Scientist: The target is a response regulator receiver domain-containing protein from Alphaproteobacteria: MDMCDLVEEAGFEAVLARDADHAIAILTGRLDITIVFTDIDMPGSMNGLKLAAAIRERWPPIEIIITTAGLAPDLSSLPARAIFLPKPLVPDDAIRTLQTLAP

The starting binder is a nanobody, numbered sequentially along its chain: QVQLVESGGGLVQPGGSLRLSCAASGSISGIILTGWYRQAPGEQRESVASMPRSGNTYYADSVKGRFTISRDNAKNTVALQMNSLKPEDTAVYYCHALVLEDRGASEYWGQGTQVTVSS

Predicted starting complex, target first:
Amino acid sequence: MDMCDLVEEAGFEAVLARDADHAIAILTGRLDITIVFTDIDMPGSMNGLKLAAAIRERWPPIEIIITTAGLAPDLSSLPARAIFLPKPLVPDDAIRTLQTLAP
Amino acid sequence: QVQLVESGGGLVQPGGSLRLSCAASGSISGIILTGWYRQAPGEQRESVASMPRSGNTYYADSVKGRFTISRDNAKNTVALQMNSLKPEDTAVYYCHALVLEDRGASEYWGQGTQVTVSS
């Protein structure tokens, strides 16, 4: 089950961004995004940790989930209130986390 | 409501080996990630190895090929086998667990165990 399938099973519309710059453009142009799910190691001008910090600063109400298919970072370095979910994602853990963040 | 207790630290010569163990107890069914971190005096704490619930293993570049994380689900223990130890591996090593809660996730830490690699 891929990420879009998990997001939709949790009751959300999935909106895909190809990199951090694209994610920021989407967030700038849409008011209905409530949760950002990002990988630490993503392509583009900034990684997922930098993206998460920027989102917390510009859109404080947006909930942030951070994941990686690698070594877990020091979680104290994550933006405030961000949630870490390690890969491979267990579907029930991901769906439950998304559902607890629903407005 | 998770308790973590480390053991196995000590003094060892360069090139030697140590095996750290971490026993988990309490409300452990919600653990989604276990791992080992280390901190040397005056330095930032760093991630050494992590193992999500799936059993995949991940390592810092500085320890790959030398350290192995493993777990024994019957005993609820996580171990770190440390081979080919170097003086730069000297640090306090901490066992870590991430527990999925009703909202968000909580971190739990052991008390730490000292590893010293010296001639």

All structures and outcomes here are computed predictions, untested by experiment.

The first round is L98Y in the binder's CDR3, where leucine rests against target L75 and F84. Does the variant hold on more tightly?

Colleague: Seemingly yes, in the prediction. Tyrosine keeps both contacts and adds a hydrogen bond to the target's F84 backbone. Its ring probably suits this hydrophobic patch while its hydroxyl finds a polar partner. This becomes the working design.

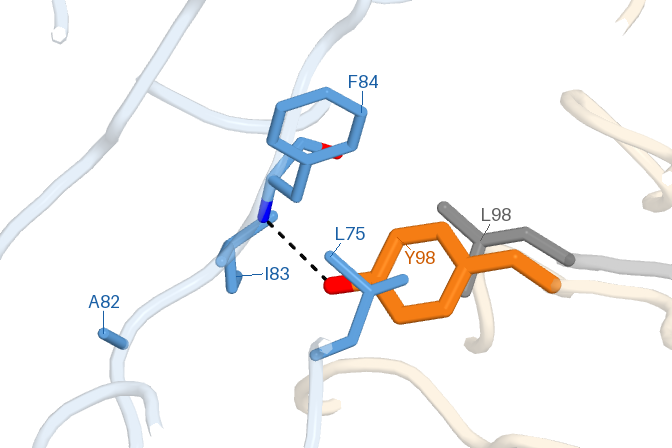
L98Y beside target L75 and F84, with the old side chain gray, the new orange and target residues blue. In every panel, a dashed line is a polar contact in that particular model; the text follows the consensus of the predictions, so the two can differ.

Scientist: In CDR2, S50 hydrogen-bonds to the target's A72 backbone, and Y59 grazes target L71. What is the expected outcome of S50R with Y59R?

Colleague: Probably greatly diminished binding. No reliable binding arrangement emerges. Arginine may be too long for position 50, though either replacement could be responsible.

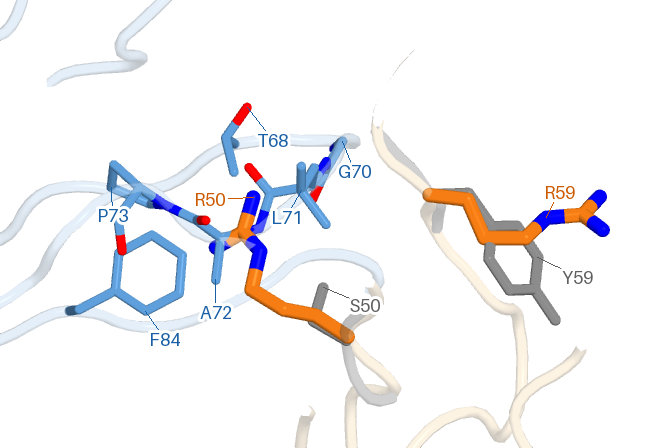
S50R and Y59R near target L71 and A72, overlaid on the earlier design's pose.

Scientist: Binder N56 lies against target P88, and D102 brushes target T100. What is the net effect of N56W with D102M?

Colleague: No net effect is predicted. Both new residues keep the same partners, so the extra hydrophobic bulk apparently finds little to cover. Neither is kept.

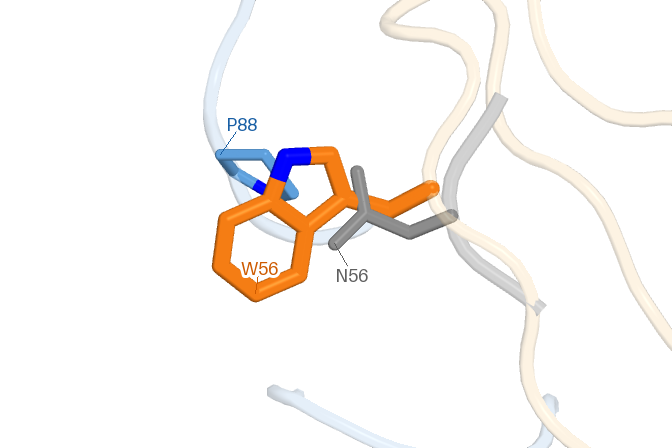
N56W beside target P88.

Scientist: L33, in CDR1, contacts target F84 and P86. Binder Y58 covers target A69, G70 and L71 and hydrogen-bonds to the K87 backbone. Are L33R and Y58M likely to reinforce the interaction?

Colleague: No, it is likely to be severely undermined, and the complex cannot be modelled with confidence. A charge against nonpolar F84 and P86 is a plausible cause, but the pair leaves that unproven.

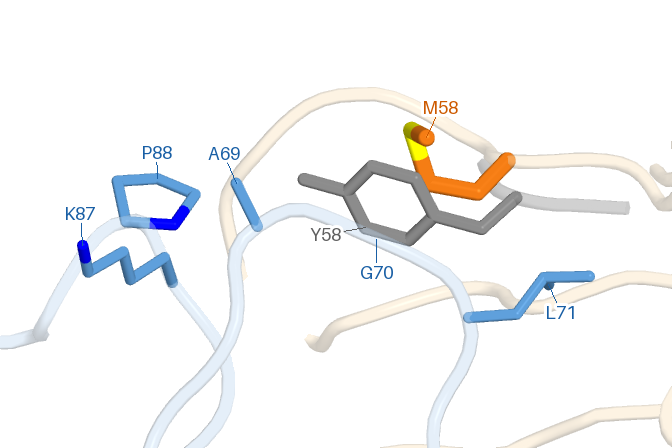
Y58M near target A69, G70, L71 and K87.

Scientist: Binder I32 skims target F84, L85, P86 and D93, while E107 leans on target L75. Does I32L with E107M weaken the interaction?

Colleague: Yes, it is predicted to. L32 settles against L85 and D93, and M107 keeps L75. However, binder Y37 and S47 lose their hydrogen bonds to the target backbone, and binder L100 trades target L85 for R96 and T97. The binder may sit slightly differently.

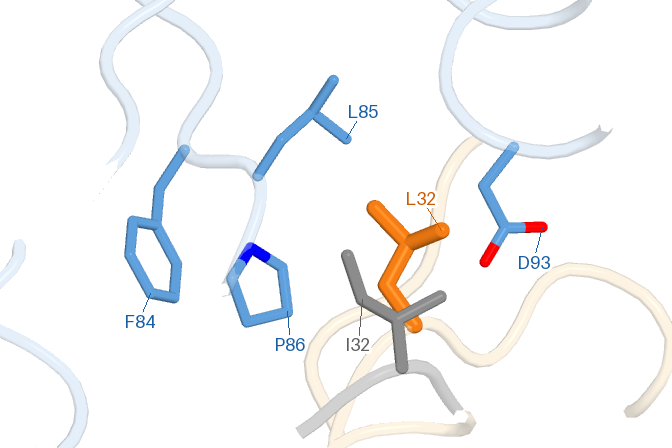
I32L near target F84, L85, P86 and D93.

Scientist: Quick check on Y58R, replacing the tyrosine along target A69 to L71: gain, loss or wash?

Colleague: A predicted wash, so tyrosine stays. Arginine covers the same stretch and hydrogen-bonds to the target backbone at A69 instead of K87. Its long stem probably substitutes for the ring.

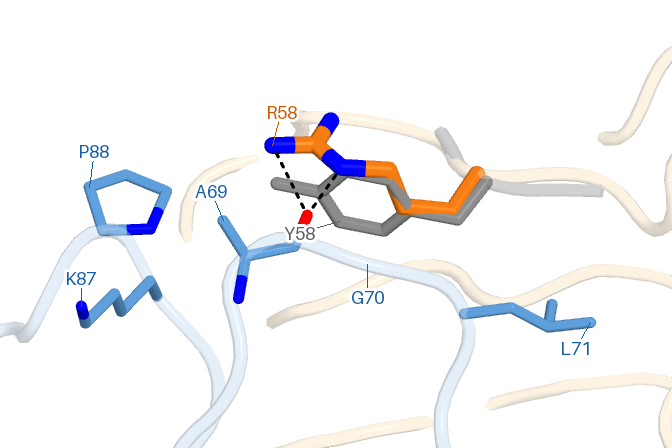
Y58R near target A69, G70, L71 and K87.

Scientist: Next come S50W and P52D, where serine bonds to target A72 and proline meets target P86. Does this variant grip more tightly?

Colleague: Seemingly not; its predicted grip loosens drastically, with no dependable placement on the target. Tryptophan might crowd the loop, or aspartate might spoil a nonpolar contact.

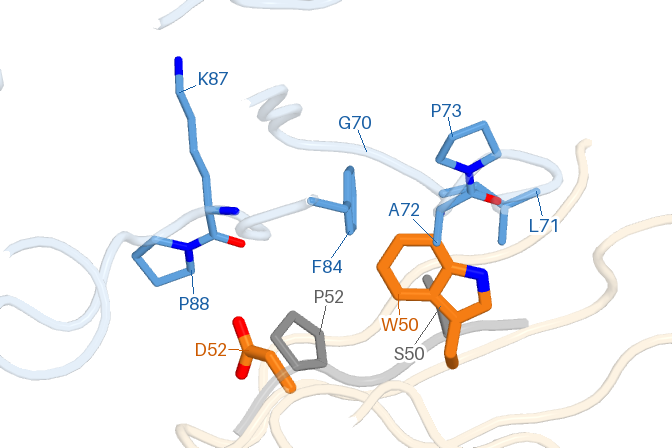
S50W and P52D near target A72, F84 and P88, overlaid on the earlier design's pose.

Scientist: What should we expect from I32F with Y98A? Isoleucine lightly touches target F84 to P86 and D93, while tyrosine engages L75 and F84.

Colleague: Probably much poorer binding. F32 reaches L85 and P86, but A98 only grazes L75 and loses F84, hydrogen bond included. I suspect the vacated space matters, though both replacements may contribute.

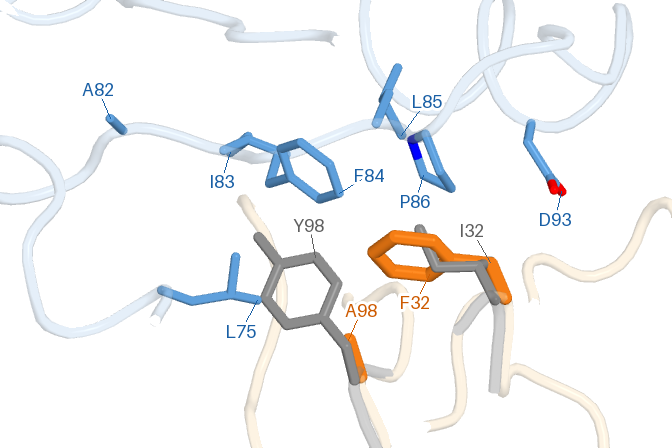
I32F and Y98A near target L75, F84, L85 and P86.

Scientist: Y58F removes the hydroxyl from the residue that bonds to the target's K87 backbone. What is the net effect?

Colleague: None to speak of in the prediction. Phenylalanine keeps G70 and L71 but loses A69 and the hydrogen bond, suggesting that those are dispensable. The working design stands.

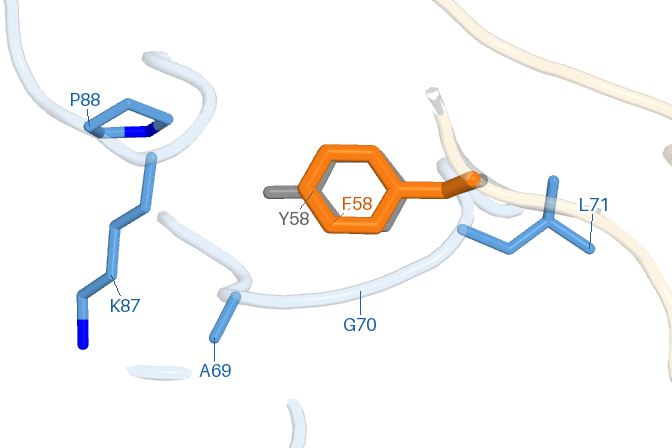
Y58F near target G70, L71 and K87.

Scientist: Is Y98D, replacing the ring against target L75 and F84, likely to reinforce the interaction?

Colleague: No, it likely undermines it badly, leaving no trustworthy model of the complex. Short, charged aspartate presumably cannot cover that patch and is costly to pull out of water.

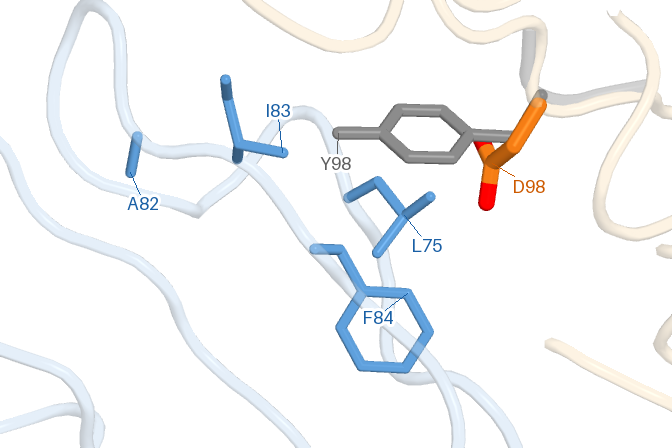
Y98D near target L75 and F84, overlaid on the earlier design's pose.

Scientist: Now S50T with Y58M, changing the serine bonded to target A72 and the tyrosine along A69 to L71. Does that weaken the interaction?

Colleague: No, the modelled interaction tightens. Threonine keeps the hydrogen bond and adds packing against L71 and A72, plausibly through its extra methyl, while methionine covers G70 and L71. Binder E107 gains hydrogen bonds to target S76, though it nears the like-charged D74, and binder S54 and N56 leave target P88. Neither replacement can take sole credit, and both enter the working design.

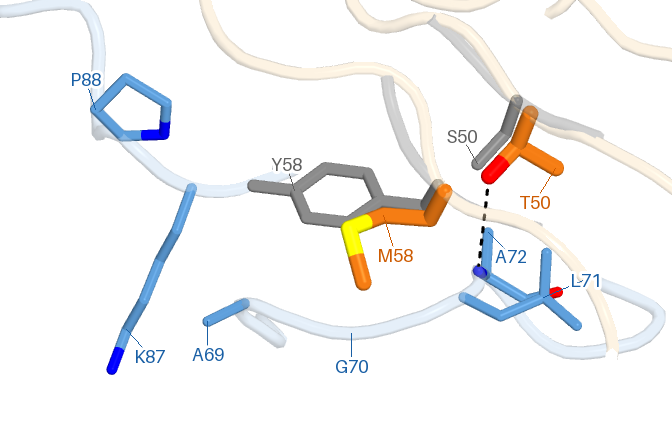
S50T and Y58M near target G70, L71 and A72.

Scientist: Y98R puts arginine where tyrosine meets target L75 and F84. Gain, loss or wash?

Colleague: A large predicted loss, with no convincing bound arrangement. Arginine has length, but this nonpolar patch appears to reject either charge.

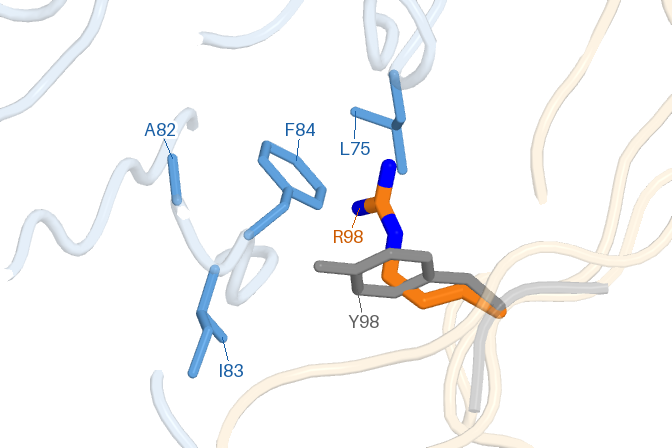
Y98R near target L75 and F84, overlaid on the earlier design's pose.

Scientist: Binder T50 nestles against target L71 and A72, bonding to the latter's backbone. Does T50Y hold on more tightly?

Colleague: Seemingly not; the predicted grip is far looser. Tyrosine keeps those contacts and even adds a hydrogen bond to the target's G70 backbone, but binder Y37 and E107 lose theirs to the backbone of P73 and S76. The ring probably displaces the neighboring interface, consistent with the other bulky residues tried here.

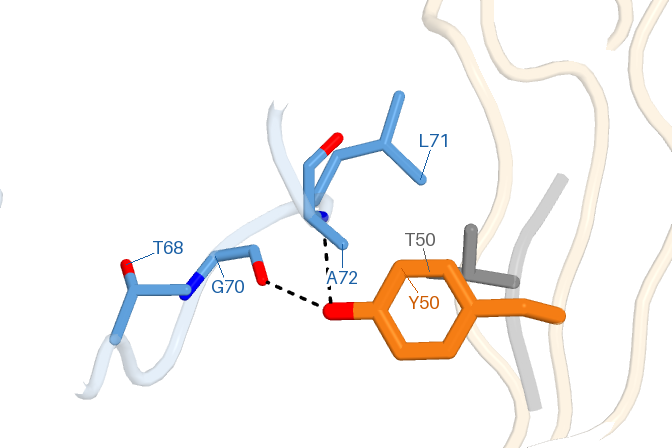
T50Y near target G70, L71 and A72.

Scientist: What is expected of I32L alone, given isoleucine's light contact with target F84 to P86 and D93?

Colleague: Probably diminished binding. Leucine presses against D93, and binder L100 again shifts from target L85 toward R96. Even a change in branching appears enough to disturb this corner.

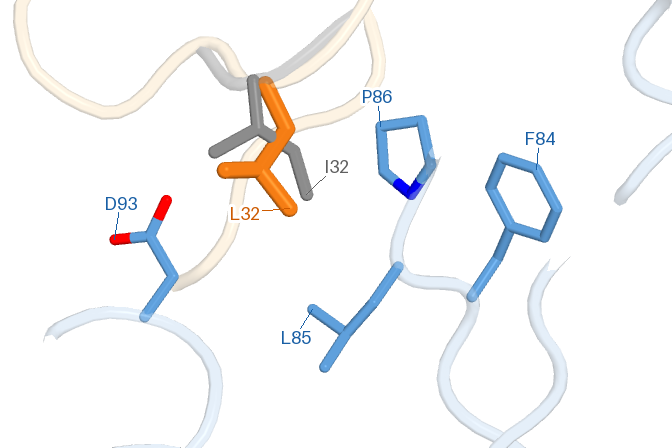
I32L near target L85, P86 and D93.

Scientist: In CDR3, L100 contacts target L85 and D93, and E101 just reaches target R96. What is the net effect of L100E with E101Q?

Colleague: A net loss in predicted binding. E100 forms a salt bridge with R96 but sits near negative D93, and Q101 has no stable partner. Binder L33 also loses target F84, and T50 its hydrogen bond. The salt bridge probably cannot repay the repulsion and lost packing.

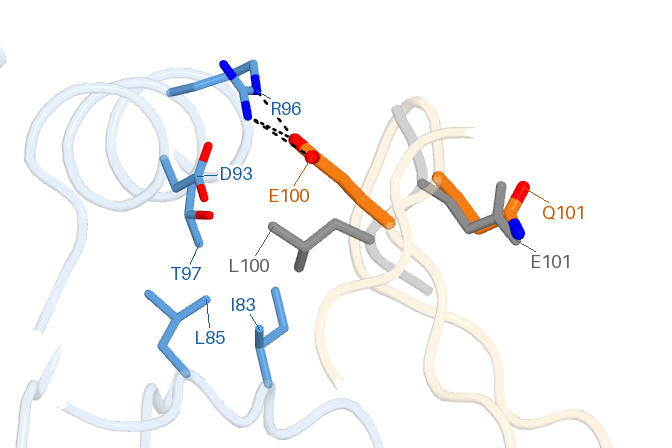
L100E and E101Q near target L85, D93 and R96.

Scientist: Are I32A and Y98L likely to reinforce the interaction? They replace the isoleucine skimming target F84 to P86 and D93, and the tyrosine on L75 and F84.

Colleague: No, they likely undermine it greatly. A32 only brushes P86, and L98 keeps its hydrophobic partners without the hydrogen bond. Binder R45 and E107 each lose a bond to target S76. Undoing the first round's gain probably explains part of this, and alanine may add to it.

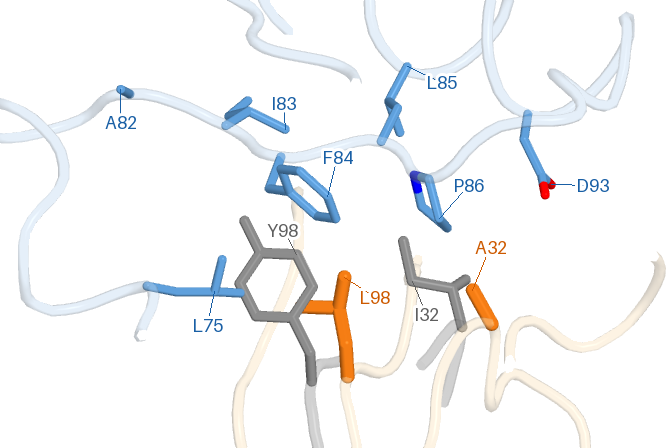
I32A and Y98L near target L75, F84 and P86.

Scientist: Which design comes out best, and what does this target want?

Colleague: The best carries S50T, Y58M and L98Y, has a confidently modelled interface, and is predicted to bind far better than the start: QVQLVESGGGLVQPGGSLRLSCAASGSISGIILTGWYRQAPGEQRESVATMPRSGNTMYADSVKGRFTISRDNAKNTVALQMNSLKPEDTAVYYCHAYVLEDRGASEYWGQGTQVTVSS

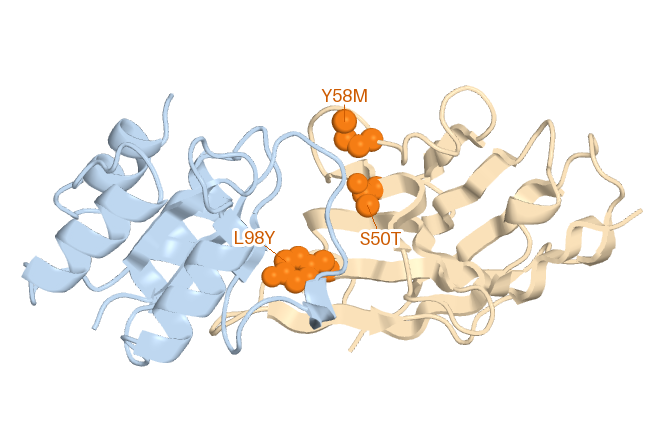
The final complex, with the target pale blue, the binder pale orange and side chains differing from the start as orange spheres.

Colleague: The predictions favor tyrosine at binder position 98, covering target L75 and F84 while bonding to the backbone. They favor a small hydroxyl-bearing residue at 50 against target L71 and A72, with threonine alongside M58 the best combination tried. Position 58 is more tolerant, also accepting tyrosine, phenylalanine or arginine beside S50.

Isoleucine is preferred at 32, and the nonpolar L33, P52 and L100 seem worth keeping against target F84 to P86, although those three were only changed in pairs. Around them, binder R45 and R53 form salt bridges with target D74 and D93, while Y37, S47 and E107 hydrogen-bond to target P73, A72 and S76, respectively.

The predictions argue against charge at 98, bulk at 50, and adding a polar contact at the expense of the surrounding fit.